# Substitutions in a minibinder for a Bacillaceae SRPBCC family protein

Target sequence: MGRGTFKYETTIDAPLSEVWDFFKSAENLTVITSFPRIKLHSDSSTIEGNHIEMELNFGVVQKKWTAKILEVKEEEYFIDKGVKIPFPFIEWEHRHQFDSDGSRTKMTDIVNYQASIPNLFVTLVLRQMFSGRKKVLVKKFTSK

Starting binder, 83 residues: MDEFEEALEIFAESGFRRLSKLSYAILRLYRAYKRKHGDDPDSLYEKFDAVYAEKEDEFEKAFEKNDDDGIDEIVEAFEEVLR

Predicted starting complex, target first:
């Protein structure tokens, strides 16, 4: 059983305001996440205090995940926390950081977690998931 | 079935070829290790963390390249530690 921090960076060829607008609703997760597939069951607005209820489909297994938006600083970051989360996670806090690089945006995902499986496997799964999200994000914003 | 086995089965059935391949291989090794040495999860987790610490760059490379060779190297590292 281990605590860990996972960090993933994505550079998006778009202005900060455009990228931020995309992430104002958790509907973006259904678009950019191919595994697990995500279905929303609640209001999905990225607003402090809002609860976002999701169903994650891993193929043969479906899991519920409820996140609470803890903090939102417009065009800077937002933080969510898992308040009902499935095995193997015990704790989950996710910072979404956005920084302008002139005409580009650097998005940094920082996940602080506690899980009941070795950190190695958490890291591998998260890297797979965020790598897949990065591919979709980059394609979405560079198809000019 | 313990919690680690359940997680490995979920990942093995994920539909993502590389994650599935790795997870299935680790599940087989884990079950074989448990049959031979008994259920000692703290010792086993230390062995897995040691593999990760030694091979972190190779693991990262394997997951960036859409390539089976990197996954095979990861599996071989675990086999060596779990003998």
């Amino acid at each position: 059983m281990g605590r860990g921090t996972f960090k993933y960076e994505t550079t998006i060829d778009a202005p900060l305001s455009e990228v931020w607008d995309f992430f104002k609703s958790a509907e973006n997760l259904t678009v950019i996440t191919s595994f697990p597939r995500i279905k929303l069951h609640s209001d999905s607005s990225t607003i402090e205090g809002n609860h976002i209820e999701m169903e994650l489909n891993f193929g043969v297994v479906q899991k519920k995940w409820t996140a609470k938006i803890l903090e939102v600083k417009e065009e800077e970051y937002f933080i969510d926390k898992g308040v009902k989360i499935p095995f193997p996670f015990i704790e989950w806090e996710h910072r979404h950081q956005f920084d302008s690089d002139g005409s580009r945006t650097k998005m940094t995902d920082i996940v602080n977690y506690q899980a009941s499986i070795p950190n190695l496997f958490v890291t591998l799964v998260l890297r797979q998931m965020f790598s897949g999200r990065k591919k979709v994000l980059v394609k979405k914003f560079t198809s000019k | 079935m313990d919690e680690f086995e359940e997680a490995l089965e979920i990942f093995a059935e994920s539909g993502f070829r590389r994650l599935s391949k790795l997870s299935y291989a680790i599940l087989r090794l884990y079950r074989a290790y448990k049959r031979k040495h008994g259920d000692d999860p703290d010792s086993l987790y230390e062995k897995f963390d040691a593999v990760y610490a030694e091979k972190e760059d190779e693991f990262e490379k394997a997951f960036e390249k859409n390539d089976d060779d990197g996954i095979d190297e990861i599996v071989e590292a675990f086999e060596e530690v779990l003998r």

The site is largely hydrophobic. A target helix presents Leu120, Phe121, Leu124 and Val125 alongside polar Thr123, Arg127 and Gln128, while target loops add Phe35, Phe58, Phe87, Ile117 and Pro118. The four-helix binder meets this surface mainly through helices 1 and 3. All structures and binding effects here are model predictions, not experimental findings.

## Design 1: Glu56 to Arg, Phe63 to Tyr, Glu64 to Asp

In binder helix 3, Phe63 rests on target Leu124 and Gln128, while Glu56 and Glu64 make no lasting target contact. I'd call this trio a big winner for predicted binding, and it becomes the running best.

Tyr63 keeps the ring contacts and hydrogen-bonds to target Gln128. Asp64 forms a salt bridge with target Arg127, and Arg56 grazes target Thr5. The new polar pairings plausibly help, though no substitution is tested alone.

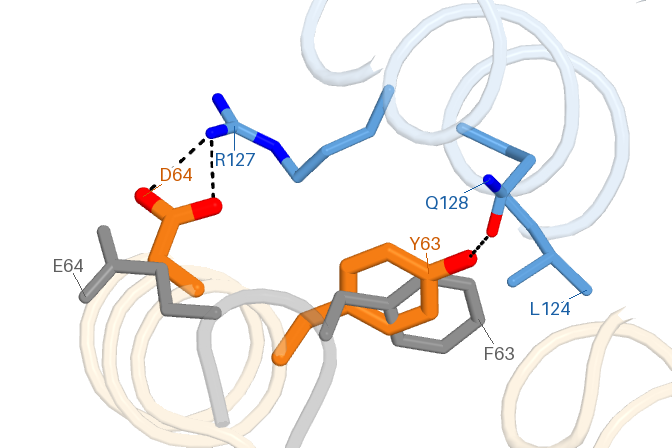
Phe63 to Tyr and Glu64 to Asp near target Leu124, Arg127 and Gln128, with old side chains gray, new ones orange and target residues blue. These views use one predicted model apiece and draw its polar contacts as dashes; the text goes by what most predictions agree on, which may be fewer bonds.

## Design 2: Phe4 to Leu, Leu29 to Ile, Phe78 to Val

Binder Phe4, in helix 1, lies against target Ile117, Pro118 and Phe121. Phe78, in helix 4, meets target Leu120, and Leu29, in helix 2, has no regular partner. Flag on this set: a predicted affinity gain. All three carry forward.

Leu4 retains the same partners, Val78 touches target Phe121, and Ile29 stays off the interface. Binder Glu6 and Ala7 gain contact with target Phe87, so smaller side chains may let helix 1 settle closer.

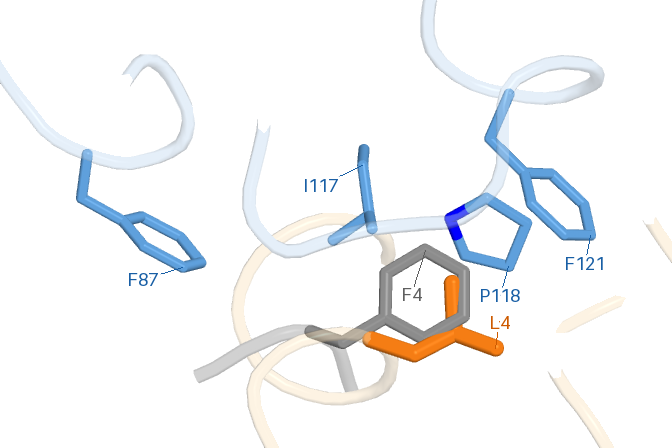
Phe4 to Leu beside target Phe87, Ile117, Pro118 and Phe121.

## Design 3: Ala7 to His, Leu8 to Phe, Asp64 to Asn

Binder Ala7 touches target Phe87 and Ile117, Leu8 touches target Phe121, and Asp64 pairs with target Arg127. Introduce these substitutions and what you get is a steep decline in predicted binding, so they are dropped.

The binder cannot be placed reliably, leaving no new contacts to read. Crowding under helix 1 and the lost charge at 64 are both possible causes.

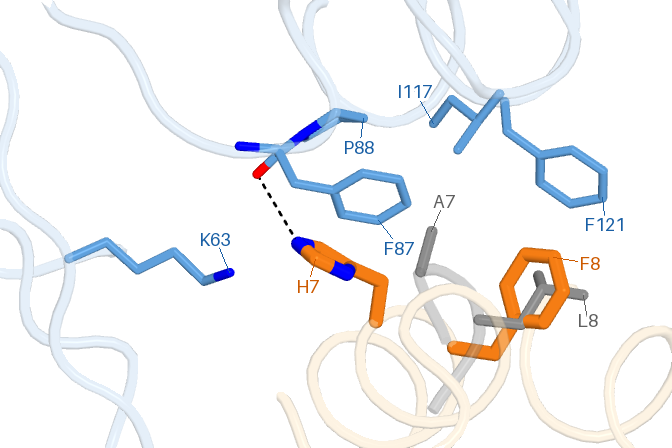
Ala7 to His and Leu8 to Phe near target Phe87, Ile117 and Phe121.

## Design 4: Leu4 to Trp, Phe16 to Thr

Binder Leu4 contacts target Ile117, Pro118 and Phe121. Phe16, in the loop after helix 1, covers target Ser34, Phe35 and Gln128. With this pair in place, the target is predicted to be engaged worse than by the running best, which stands.

Trp4 loses target Phe121, and Thr16 keeps only target Phe35. The indole may be too bulky for its spot, though either substitution could contribute.

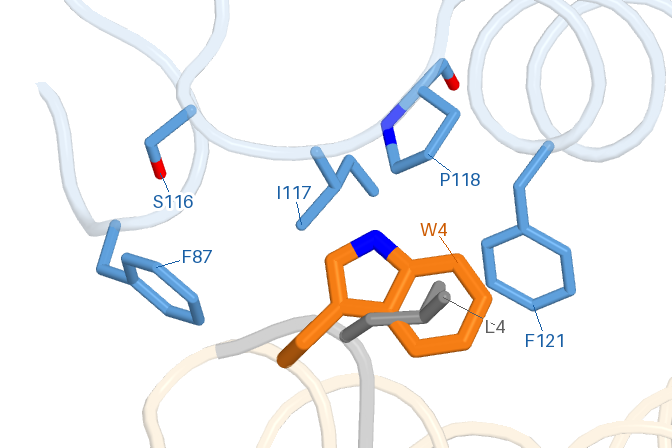
Leu4 to Trp beside target Ile117, Pro118 and Phe121.

## Design 5: Glu3 to Ala, Tyr52 to Phe

Binder Glu3 touches target Phe87 and hydrogen-bonds to target Ser116. Tyr52, in helix 3, lies on target Asn119 and Leu120 and hydrogen-bonds to target Thr123. Once both substitutions are in the sequence, predicted affinity is much lower, and neither is kept.

The binder shifts, with Ala3 still on target Phe87 and Phe52 on target Pro118 and Leu120. Neither new side chain can hydrogen-bond, which probably loosens the pose.

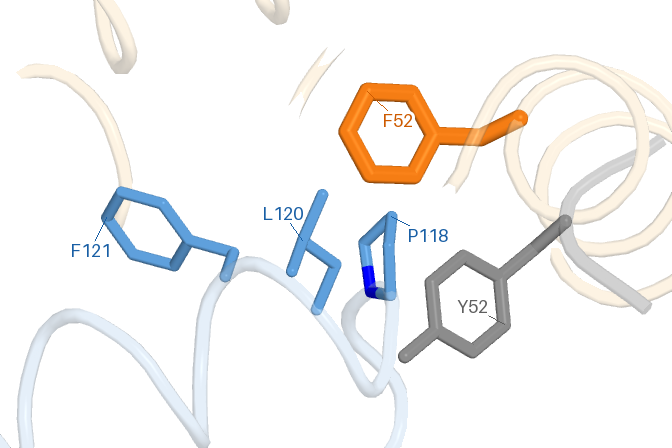
Tyr52 to Phe near target Pro118, Leu120 and Phe121, with the old binder overlaid on the new pose.

## Design 6: Ile10 to Glu, Phe16 to Thr

Binder Ile10, in helix 1, contacts target Phe58 and Phe87, and Phe16 again covers target Ser34, Phe35 and Gln128. I'd call this pair a winner for predicted binding, and it becomes the running best.

Glu10 touches target Val61 and Phe87 and forms a salt bridge with target Lys63. Thr16 holds target Phe35 and Gln128. Since Thr16 also appears in design 4, the likely difference is a helpful charge pair here and an awkward Trp4 there.

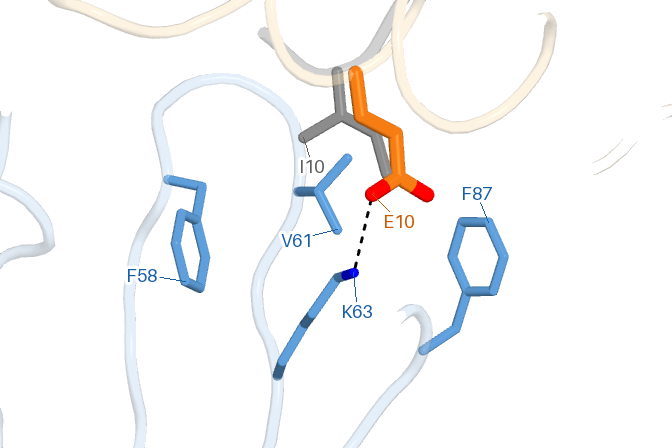
Ile10 to Glu among target Phe58, Val61, Lys63 and Phe87.

## Design 7: Glu6 to Ile, Leu8 to Lys

In helix 1, binder Glu6 leans on target Phe87 and Leu8 on target Phe121. Flag on this pair: a large predicted affinity loss. The running best stays.

The pose moves. Ile6 finds no consistent partner, while Lys8 reaches target Ser34 and Val136 and hydrogen-bonds to the backbone of target Val31. Burying a charge against target Phe121 would be costly, which may explain the displacement.

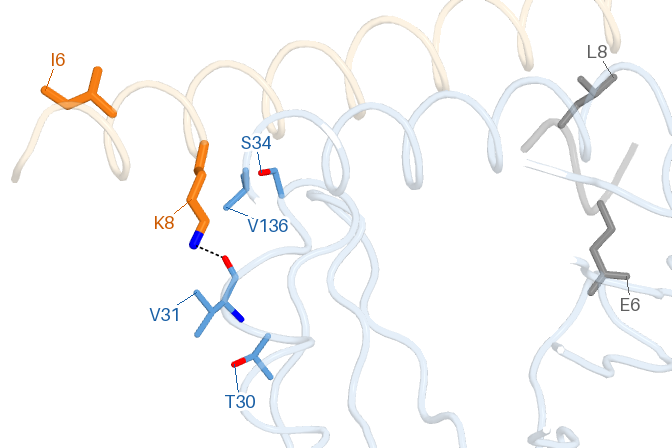
Leu8 to Lys and Glu6 to Ile with target Val31, Ser34 and Val136, the old binder overlaid on the new pose.

## Design 8: Ala7 to Ile, Tyr63 to His

Binder Ala7 sits against target Phe87 and Ile117. Tyr63 spans target Leu124, Arg127 and Gln128, hydrogen-bonding to the last. Introduce these two and predicted binding falls sharply, so both are discarded.

Ile7 touches target Phe87 and Pro88 but misses Ile117. His63 loses target Leu124 and the hydrogen bond. Histidine may be too short to replace tyrosine, and, as design 3 also suggests, position 7 may have little room.

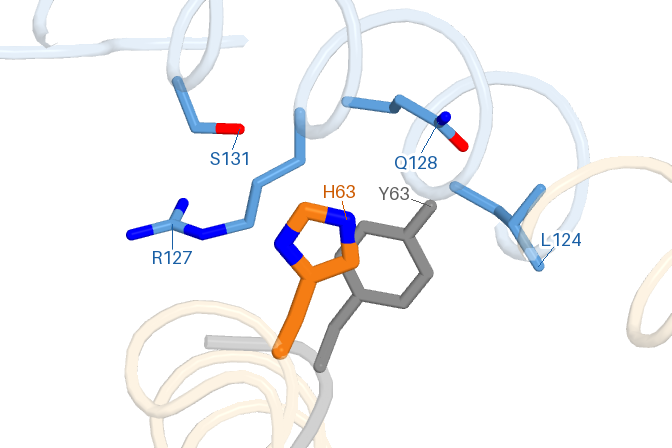
Tyr63 to His beside target Leu124, Arg127 and Gln128.

## Design 9: Tyr45 to Asn, Asp49 to Phe, Glu60 to Gln

Along helix 3, binder Tyr45 contacts target Met1, Ile117 and Pro118 and hydrogen-bonds to the backbone of target Ser116. Asp49 brushes target Pro118 and Asn119, and Glu60 forms a salt bridge with target Arg127. With these substitutions in place, modelled engagement is far worse than for the running best, which remains.

No dependable pose emerges. Removing a well-packed ring at 45 and adding one at a polar position could both disrupt the fit.

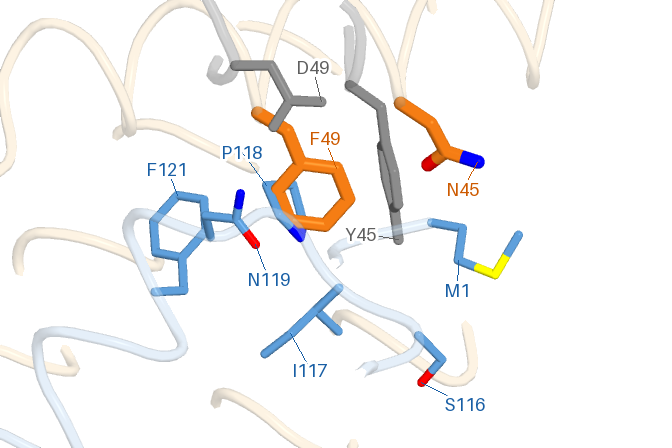
Tyr45 to Asn and Asp49 to Phe near target Ser116, Pro118 and Asn119, overlaid on the earlier pose.

## Design 10: Glu60 to Ile, Glu76 to Asp

Binder Glu60 forms its salt bridge with target Arg127, while Glu76, in helix 4, has no lasting target contact. Once this pair is in the sequence, expected affinity is higher, and both carry forward.

Ile60 lies against target Leu124 and Arg127, Asp76 stays off the interface, and the pose shifts. Hydrophobic packing probably repays the lost salt bridge, especially as binder Asp64 still pairs with the arginine.

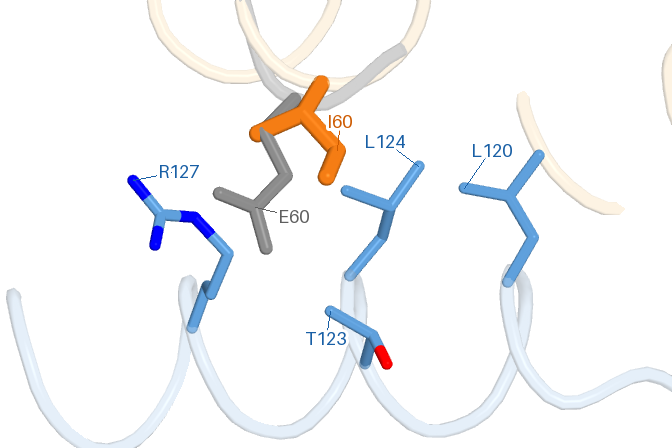
Glu60 to Ile beside target Leu124 and Arg127, with the old binder overlaid on the new pose.

## Design 11: Tyr45 to Phe, Asp49 to Ile

Binder Tyr45 now rests on target Met1 and Gly2, and Asp49 hydrogen-bonds to the backbone of target Met1 and Asn119. I'd call this pair a heavy loser for predicted binding, and it is set aside.

The model finds no trustworthy placement. Isoleucine cannot supply Asp49's hydrogen bonds, a likely cost, though Tyr45's hydroxyl disappears too.

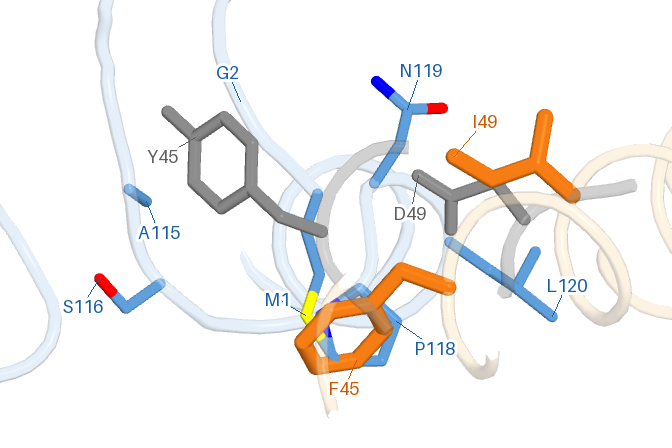
Tyr45 to Phe and Asp49 to Ile near target Met1, Gly2 and Asn119, overlaid on the earlier pose.

## Design 12: Phe11 to Leu, Ser23 to Met

Binder Phe11, in helix 1, nestles among target Phe58, Val61 and Phe121. Ser23, in helix 2, only skims target Phe121. Flag on these two: a major predicted drop in affinity. Neither is retained.

Leu11 makes no stable target contact, and Met23 just reaches target Val125. Leucine probably lacks the reach and flat face that suit this aromatic cluster.

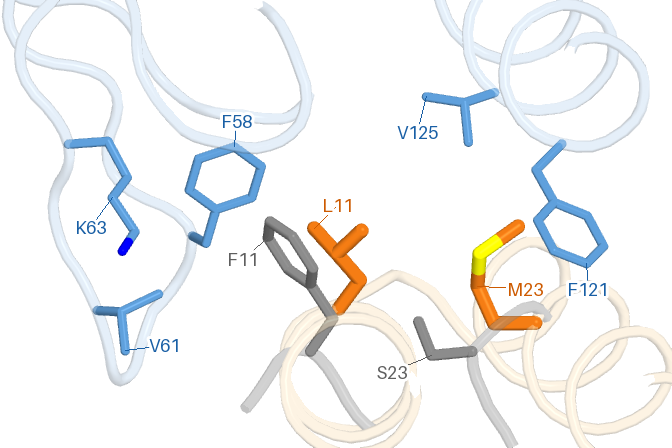
Phe11 to Leu and Ser23 to Met near target Phe58, Val61, Phe121 and Val125.

## Design 13: Leu19 to Glu, Leu44 to Ile

Binder Leu19, in helix 2, contacts target Phe35, Phe58 and Phe121, while Leu44, in helix 3, grazes target Met1. Introduce this pair and the result is a severe decline in predicted binding, so the running best holds.

No credible pose is found. A carboxylate buried among phenylalanines is a likelier cause than the conservative change at 44.

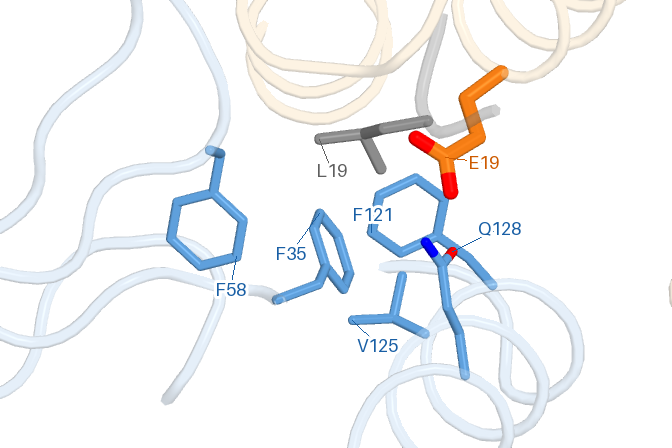
Leu19 to Glu among target Phe35, Phe58 and Phe121, overlaid on the earlier pose.

## Design 14: Phe11 to Trp, Leu22 to Ala, Asp49 to Ser

Binder Phe11 contacts target Phe58, Val61 and Phe121, and Leu22, in helix 2, covers target Phe121 and Leu124. Asp49 bonds to the target backbone at Met1 and Asn119. With this trio in place, the target is predicted to be engaged far worse than by the running best, and all three are dropped.

Trp11 trades target Val61 for Val125. Ala22 scarcely reaches target Leu124, and Ser49 only brushes target Pro118. Thinner packing, lost hydrogen bonds and an oversized ring could each contribute.

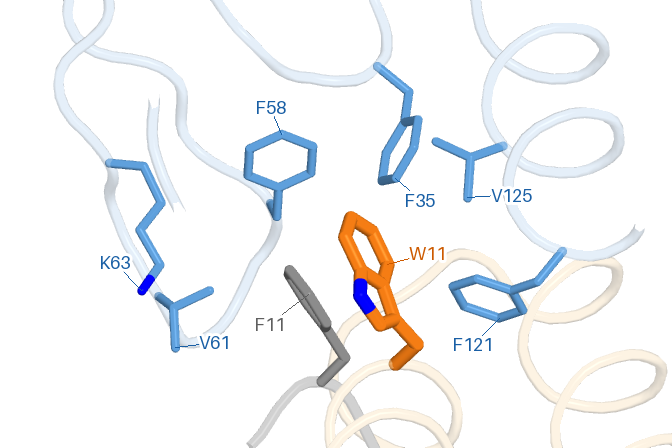
Phe11 to Trp among target Phe58, Val61, Phe121 and Val125.

## Design 15: Leu4 to Ile, Ser23 to Asn, Tyr30 to Arg

Binder Leu4 contacts target Met1, Ile117 and Pro118. In helix 2, Ser23 skims target Phe121 and Tyr30 has no regular target partner. Once these substitutions are in, computed affinity is far lower, and the running best is unchanged.

Ile4 touches only target Ser116, while Asn23 and Arg30 make no lasting contact. Binder Leu8 also leaves target Ile117 and Phe121. Isoleucine's branching near the backbone may unseat helix 1, though the other substitutions could affect the fold.

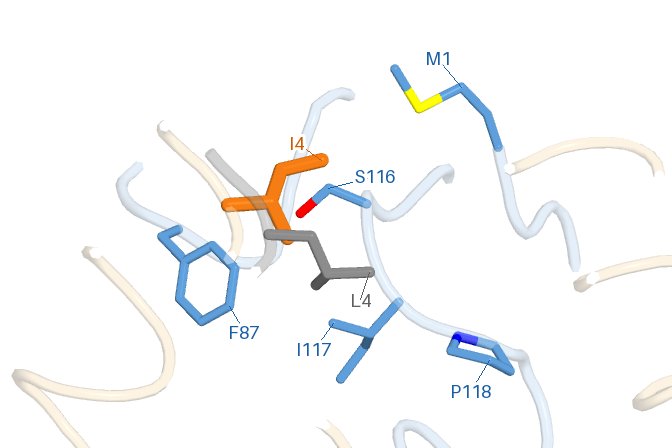
Leu4 to Ile near target Met1, Ser116, Ile117 and Pro118.

## Design 16: Gly15 to Asp, Ser23 to Val

Binder Gly15, in the loop after helix 1, lightly touches target Phe58, Gly59 and Val61, and Ser23 skims target Phe121. I'd call this pair a big loser for predicted binding, and it goes no further.

Asp15 meets target Gly59, Val23 has no steady partner, and binder Leu4 loses target Met1 and Ile117. The contacts give no clear cause, though the loop may need glycine's backbone freedom.

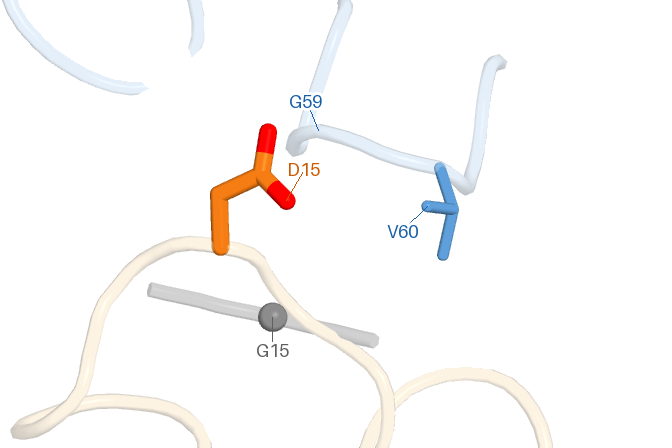
Gly15 to Asp beside target Gly59 and Val60, with the old binder overlaid on the new pose.

## Design 17: Glu10 to Asp, Arg56 to Ile

Binder Glu10 touches target Val61 and pairs with target Lys63, while Arg56 now hydrogen-bonds to target Asn119 and Thr123. Flag on this pair: a large expected affinity loss. Both are rejected.

The binder's placement becomes uncertain. Aspartate may be too short to reach the lysine, and isoleucine cannot replace arginine's hydrogen bonds.

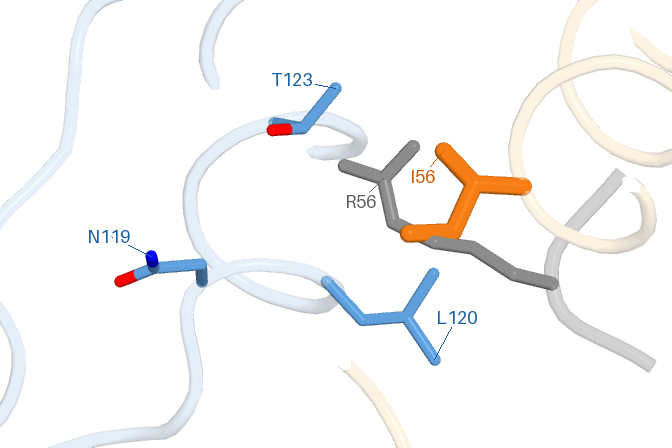
Arg56 to Ile near target Asn119, Leu120 and Thr123.

## The overall best

Design 10, which also carries the substitutions from designs 1, 2 and 6, is best overall. Its interface is modelled with confidence, and it is predicted to bind far better than the starting binder.

Final sequence: MDELEEALEEFAESGTRRLSKLSYAILRIYRAYKRKHGDDPDSLYEKFDAVYAEKRDEFIKAYDKNDDDGIDEIVDAVEEVLR

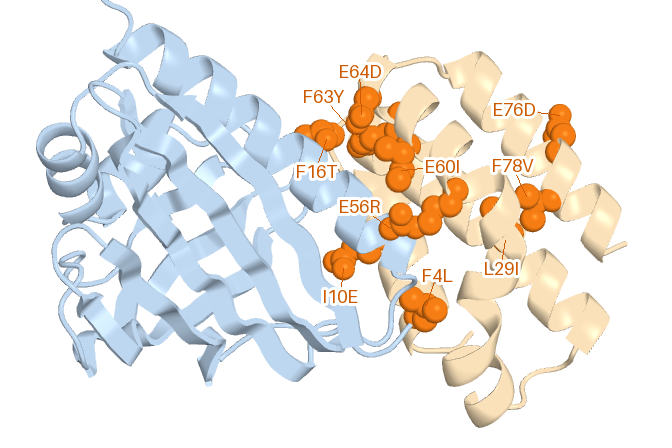
The whole final complex, with the target pale blue, the binder pale orange and side chains that differ from the start as orange spheres.

## What this target wants

The predictions favor a hydrophobic center with closely matched shapes. Binder Phe11 and Leu19 fill the cluster around target Phe58 and Phe121, while Leu4 and Leu8 cover target Ile117. Binder Leu22, Ile26, Tyr52, Phe59 and Ile60 cover the target helix around Leu120 and Leu124, and Tyr45 and Phe48 meet target Met1.

Around this center, they favor polar groups with specific partners: binder Glu10 for target Lys63, Asp49 for the target backbone, Arg56 for target Asn119 and Thr123, Tyr63 for target Gln128, and Asp64 for target Arg127. Binder Tyr52 seems to need its hydroxyl too.

Because every design combines substitutions, single-position lessons remain inferences. The predictions argue against charge at binder positions 8 and 19, tryptophan or isoleucine at 4, resizing Phe11, enlarging Ala7, Gly15 or Ser23, and stripping hydrogen-bonding groups from 49, 52 and 56.